Scientist: The target is adenosylcobinamide-phosphate guanylyltransferase from Halobacillus.

Target sequence: MEFVTGGAYNGKGKWVEEEWIDRHQEYTWINVKTQEAVLPDTNQLVLENIEFISKETEEGWAWLEPFITWENQHPQRRLLLIGTDMTKGMVPLEKSDRIWRDRTGFLYQMVMEEAEHAYVVWFGIAEQLK

Starting minibinder: SVSEEELQRRFEKFIEKIKEPAKSMGPKEKLEYAKASLSKYVPPEMRPSLEKMVEDEYDTYMKYAGQ

Predicted structure:
């Protein structure tokens, strides 16, 4: 699995669409914030806004496990996770937003550890971290 | 008065203008180039907000790549 992170306003989605996706093959793009995530019938799956998993549950890795398993079942399947880094700017005033930020931090640590490749996007340019 | 959505749109537009010139720069150079470029591409009333967004981008990068 691969992971892309960075700030809220830096073109993560655009870089993934233009540079990571093989546009000669079908792909599935799911916005976790607004859509129900389901296993695709395509070989390329992008899950964006994965920080919103942490808004609903402490068990963000367990939520991801079906998609990790799906990728591992066939060598042609590629999973990409996109998550906005939430540690920037002011400490949130609302307790629920602080909990969400902290949960997201734990989720991203696990995702980063398990990722085969990871990128940070800034100024619209991806830099490979691992 | 300026919505978060409008700030995001202008930041994306600003990044598209500086992205290619900045591509070959090191991290600190990119930060300084982006800050210096605000006067060229960004209306004066939005410059403080976009400057903070540029600095947040650099800090996020340094969190992952500078550690």
């Amino acid at each position: 699995m691969e992971f892309v992170t960075g700030g809220a306003y830096n073109g993560k989605g655009k870089w993934v669409e233009e540079e990571w996706i093989d546009r000669h093959q079908e792909y599935t793009w799911i916005n976790v914030k607004t859509q129900e995530a389901v296993l695709p019938d395509t070989n390329q799956l992008v899950l964006e806004n994965i920080e919103f998993i942490s808004k609903e549950t402490e068990e963000g890795w367990a939520w991801l496990e079906p998609f990790i398993t799906w990728e591992n079942q066939h060598p042609q399947r590629r999973l990409l996770l996109i998550g906005t880094d939430m540690t920037k700017g002011m400490v949130p005033l609302e307790k629920s937003d602080r909990i969400w930020r902290d949960r997201t931090g734990f989720l991203y640590q696990m995702v980063m550890e398990e990722a085969e490749h990871a990128y940070v996007v800034w100024f619209g340019i991806a830099e490979q971290l691992k | 008065s300026v919505s978060e959505e409008e700030l995001q749109r202008r930041f994306e537009k600003f990044i598209e203008k500086i992205k290619e010139p900045a591509k070959s720069m090191g991290p600190k150079e990119k930060l300084e180039y982006a800050k210096a470029s605000l006067s060229k591409y960004v209306p004066p009333e939005m410059r403080p907000s976009l400057e903070k967004m540029v600095e947040d981008e650099y800090d996020t990068y340094m969190k992952y790549a500078g550690q």

Colleague: All structures and binding changes here are computed, not measured, and reflect how a predictive model rates each variant's interface.

Scientist: What does Y61W+K63N do in the binder's third helix?

Colleague: Tyr61 lies against the target's Val120, Trp122 and Glu127, hydrogen-bonding to the last. Lys63 forms a salt bridge with target Asp85 and a hydrogen bond with Thr87. The candidate ranks lower than the start and cannot be placed reliably, so the cause is unclear.

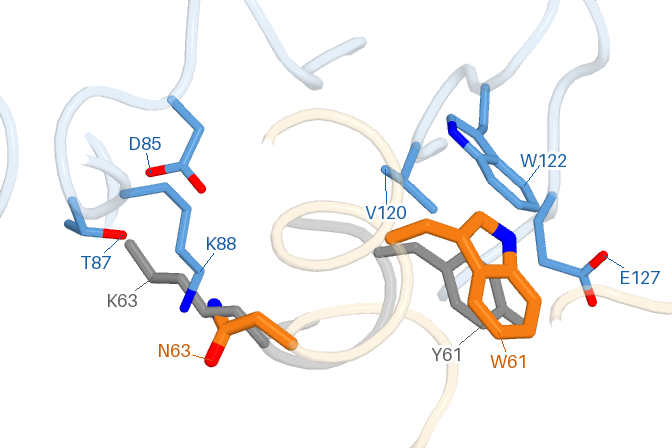
Y61W+K63N near target Asp85, Trp122 and Glu127, with old side chains gray, new ones orange and target residues blue. Here and below, any dashes link polar atoms that lie close in one sampled model; a bond that most other predictions lack is treated as absent in the text.

Scientist: And T60I, in the same helix?

Colleague: Thr60 touches the target's Gly6 and Asp85. Predicted binding is stronger, making this the current lead. Ile60 also reaches target Gly7 and Lys88, suggesting that a slightly larger, nonpolar side chain fills the space better.

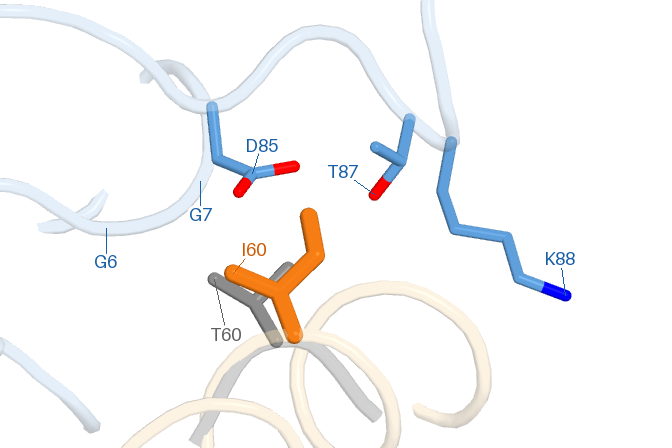
T60I beside target Gly6, Gly7, Asp85 and Lys88.

Scientist: What about I15E+E57D?

Colleague: Ile15, in helix one, contacts target Phe123. Glu57, in helix three, hydrogen-bonds to target Asn10 and the Gly7 backbone. The ranking is essentially unchanged, so neither substitution is kept. Glu15 still meets Phe123, and the shorter Asp57 loses Gly7 but holds Asn10, which may be enough.

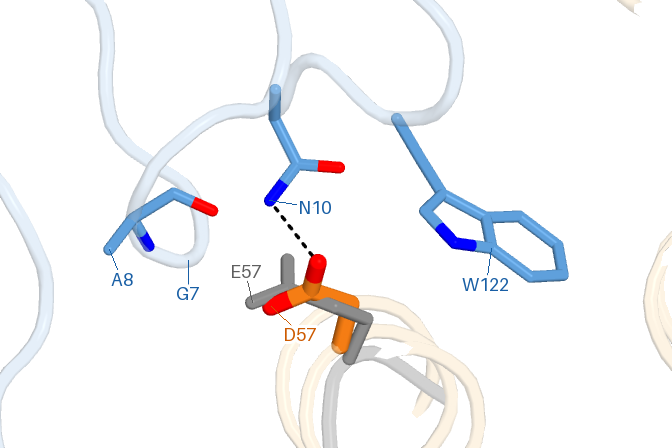
E57D beside target Gly7 and Asn10.

Scientist: How does A22L+L31Y fare?

Colleague: Ala22, in helix one, touches target Phe123, while Leu31, in helix two, has no consistent partner. This candidate ranks far higher and becomes the current lead. Leu22 spans target Phe123 and Ile125, and Tyr31 grazes Phe123. Better coverage of this hydrophobic patch is plausible, though neither substitution can be credited alone.

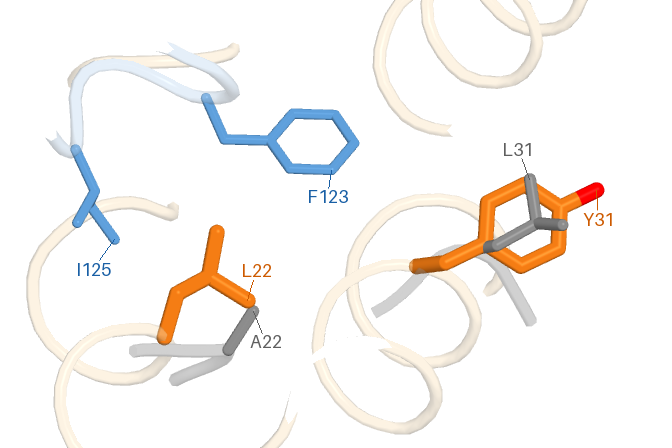
A22L+L31Y with target Phe123 and Ile125.

Scientist: And E57N+I60Y?

Colleague: Glu57 now hydrogen-bonds to target Asn10 and the Phe123 backbone, and Ile60 rests against target Gly6, Asp85 and Lys88. Predicted binding is much weaker, with no trustworthy bound arrangement. Tyrosine may be too bulky, or asparagine a poor replacement for the acid.

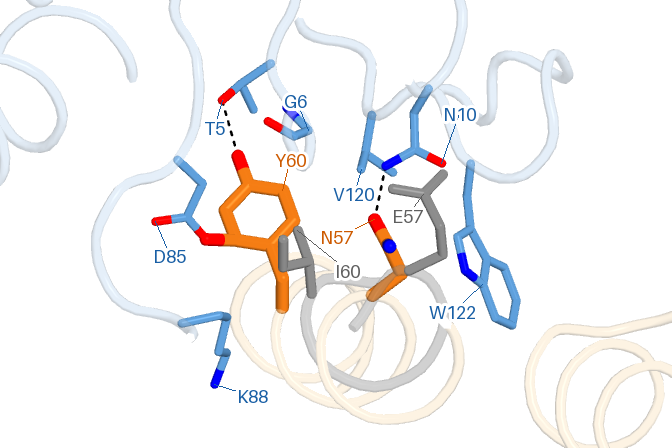
E57N+I60Y near target Gly6, Asn10, Asp85 and Lys88.

Scientist: What happens with D59E+I60T?

Colleague: Asp59, in helix three, forms a salt bridge with target Lys88, which Ile60 also touches. The pair ranks lower. Glu59 only brushes Lys88, and Thr60 keeps just Gly6 and Asp85. A looser hold on that lysine would fit the earlier preference for isoleucine.

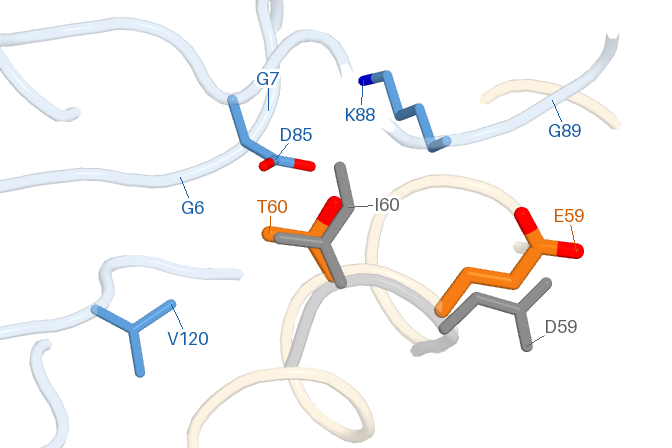
D59E+I60T near target Gly6, Asp85 and Lys88.

Scientist: What of K30R+Y31L, in helix two?

Colleague: Lys30 lies on target Trp122 and pairs with Glu127, while Tyr31 skims Phe123. The ranking drops sharply. Arg30 touches target Trp122, Phe123 and Ile125 without the salt bridge, and Leu31 stays marginal. Losing the charge pair may matter, but so may losing the tyrosine.

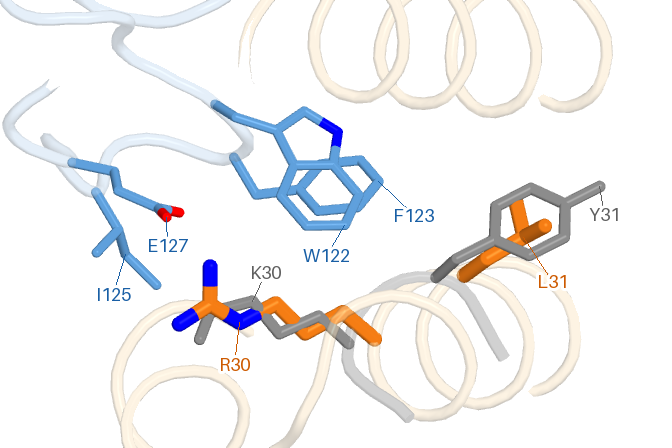
K30R+Y31L with target Trp122, Phe123, Ile125 and Glu127.

Scientist: And P27K+Y31F, in that same helix?

Colleague: Pro27 sits against target Trp122, with Tyr31 at the edge of Phe123. Predicted binding is far weaker. Lys27 trades the ring contact for a salt bridge to target Glu127, and Phe31 hardly reaches Trp122. Binder Glu57 also loses Phe123, so the new charge pair apparently cannot offset the losses.

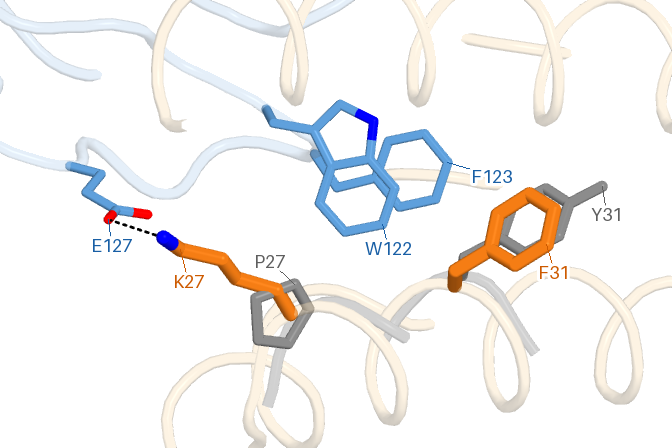
P27K+Y31F near target Trp122, Phe123 and Glu127.

Scientist: How about A34I+E57R?

Colleague: Ala34, in helix two, meets target Phe123, and Glu57 contacts target Asn10, Trp122 and Phe123. This ranks far below the current lead. Ile34 retains Phe123, but Arg57 gives up both hydrogen bonds for one to the target's Ala8 backbone. Arginine cannot accept hydrogen bonds as glutamate does, which may contribute, as may crowding by isoleucine.

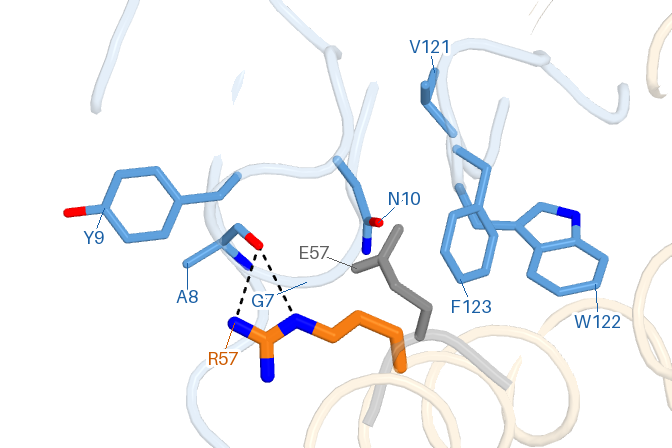
E57R among target Ala8, Asn10, Trp122 and Phe123.

Scientist: What does V54M+D56Q do in helix three?

Colleague: Val54 contacts target Phe123, and Asp56 target Lys88. Modelled binding weakens greatly. Met54 stays on Phe123, whereas Gln56 nearly loses Lys88. Removing a negative charge near the lysine could hurt, or the longer methionine could fit poorly.

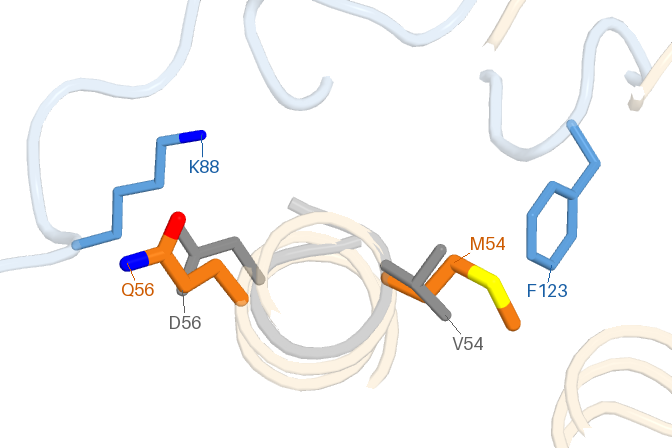
V54M+D56Q with target Lys88 and Phe123.

Scientist: And F11V alone?

Colleague: Phe11, in helix one, leans on target Asn10. The candidate ranks lower. Val11 touches target Tyr9 instead, and binder Gln8 loses its hydrogen bond to that tyrosine. The large ring probably helps seat the helix against this loop.

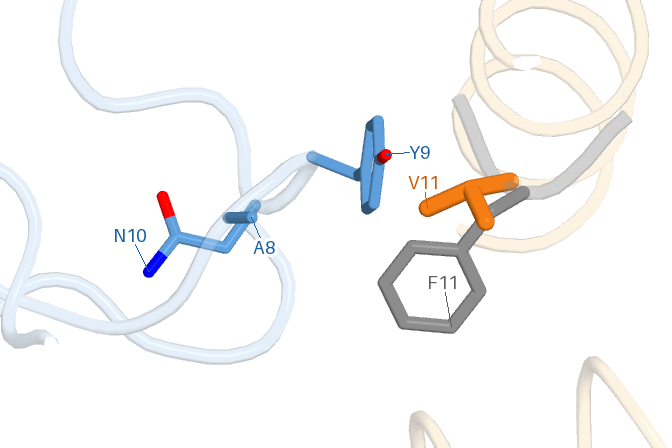
F11V beside target Ala8, Tyr9 and Asn10.

Scientist: What about K19L+Y61I?

Colleague: Lys19, in helix one, touches target Gly124 and Ile125, close to the similarly charged Lys14. Tyr61 covers target Val120, Trp122 and Glu127. Predicted binding is much weaker, and no dependable placement emerges. Any relief of charge repulsion seems outweighed, but there are no contacts to show how.

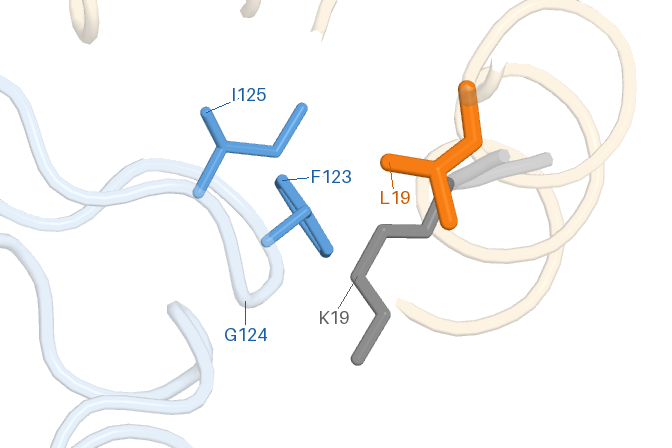
K19L near target Phe123, Gly124 and Ile125.

Scientist: And D59Y+Y61W?

Colleague: Asp59 pairs with target Lys88, and Tyr61 lies across the target's strands. This one ranks far lower. Tyr59 touches Lys88 without a salt bridge. Trp61 keeps target Trp122 and hydrogen-bonds to Glu127, but leaves Val120. Either loss could be responsible.

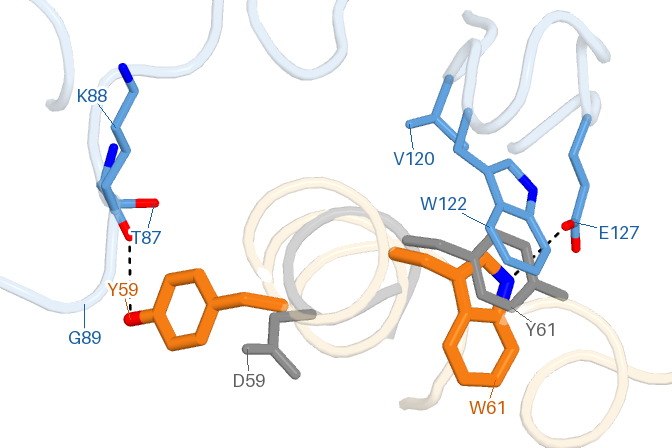
D59Y+Y61W with target Lys88, Val120, Trp122 and Glu127.

Scientist: How does Y61V+A65P fare?

Colleague: Tyr61 has those same strand contacts, and Ala65, late in helix three, grazes target Leu129. Expected binding is far weaker. Val61 reaches only target Trp122, while Pro65 still grazes Leu129. Valine probably covers too little, and proline may disrupt the helix.

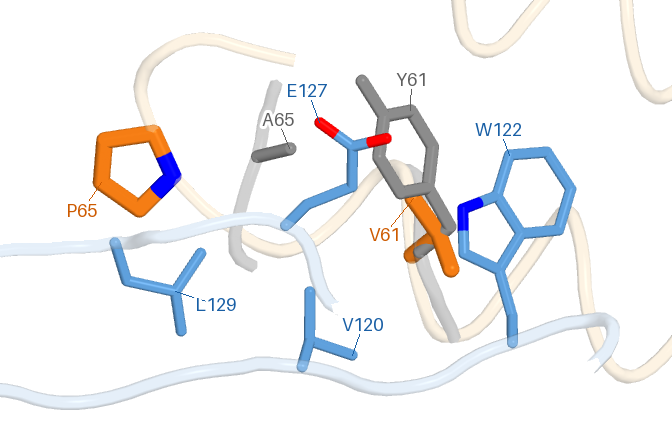
Y61V+A65P near target Val120, Trp122, Glu127 and Leu129.

Scientist: What happens with L7I+E12M, in helix one?

Colleague: Leu7 makes no lasting contact with the target, and Glu12 touches target Tyr9. The candidate ranks higher and becomes the current lead. Ile7 remains unengaged and Met12 still touches Tyr9, so the contacts do not explain the gain. Methionine may simply suit an aromatic neighbour better.

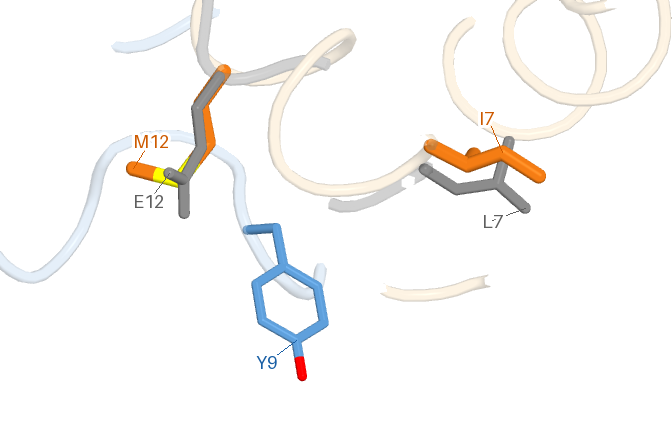
L7I+E12M with target Tyr9.

Scientist: And P27Y+A34V?

Colleague: Pro27 rests on target Trp122, and Ala34 on target Phe123. The ranking falls steeply. Tyr27 merely brushes target Glu127, Val34 touches both rings, and binder Lys19 loses target Gly124 and Ile125. Added bulk may shift the binder.

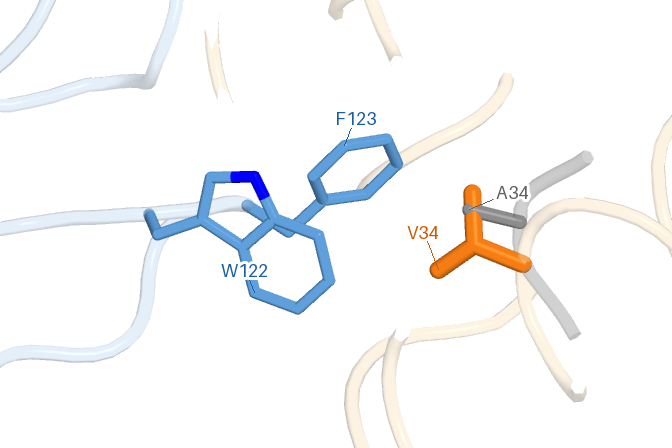
A34V beside target Trp122 and Phe123.

Scientist: Which design is best overall?

Colleague: The one carrying L7I+E12M+A22L+L31Y+T60I. It ranks far above the start, with a confidently predicted interface.

Final sequence: SVSEEEIQRRFMKFIEKIKEPLKSMGPKEKYEYAKASLSKYVPPEMRPSLEKMVEDEYDIYMKYAGQ

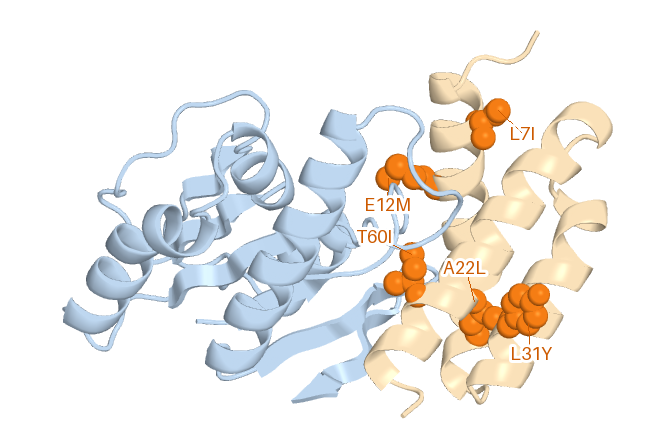
The final complex, with the target pale blue, the binder pale orange and side chains changed from the start as orange spheres.

Scientist: So what does this target want from a binder?

Colleague: The predictions favor nonpolar cover for the target's Trp122 and Phe123, supplied by binder Ile15, Leu22, Pro27, Ala34, Val54 and Tyr58. Binder Tyr61 and Tyr64 cover the strands around target Val120, although Tyr64 is never varied. Single substitutions support isoleucine over threonine at binder position 60 and phenylalanine over valine at 11. Leu22 with Tyr31, and Ile7 with Met12, are supported only as pairs.

The favored polar contacts come from an acid at binder position 57 for target Asn10, and salt bridges from binder Lys30, Asp59 and Lys63 to target Glu127, Lys88 and Asp85, respectively. The predictions argue against breaking those bridges, replacing binder Pro27 or Tyr61, enlarging Ala34 or removing the acid at 57, though each warning rests on paired substitutions.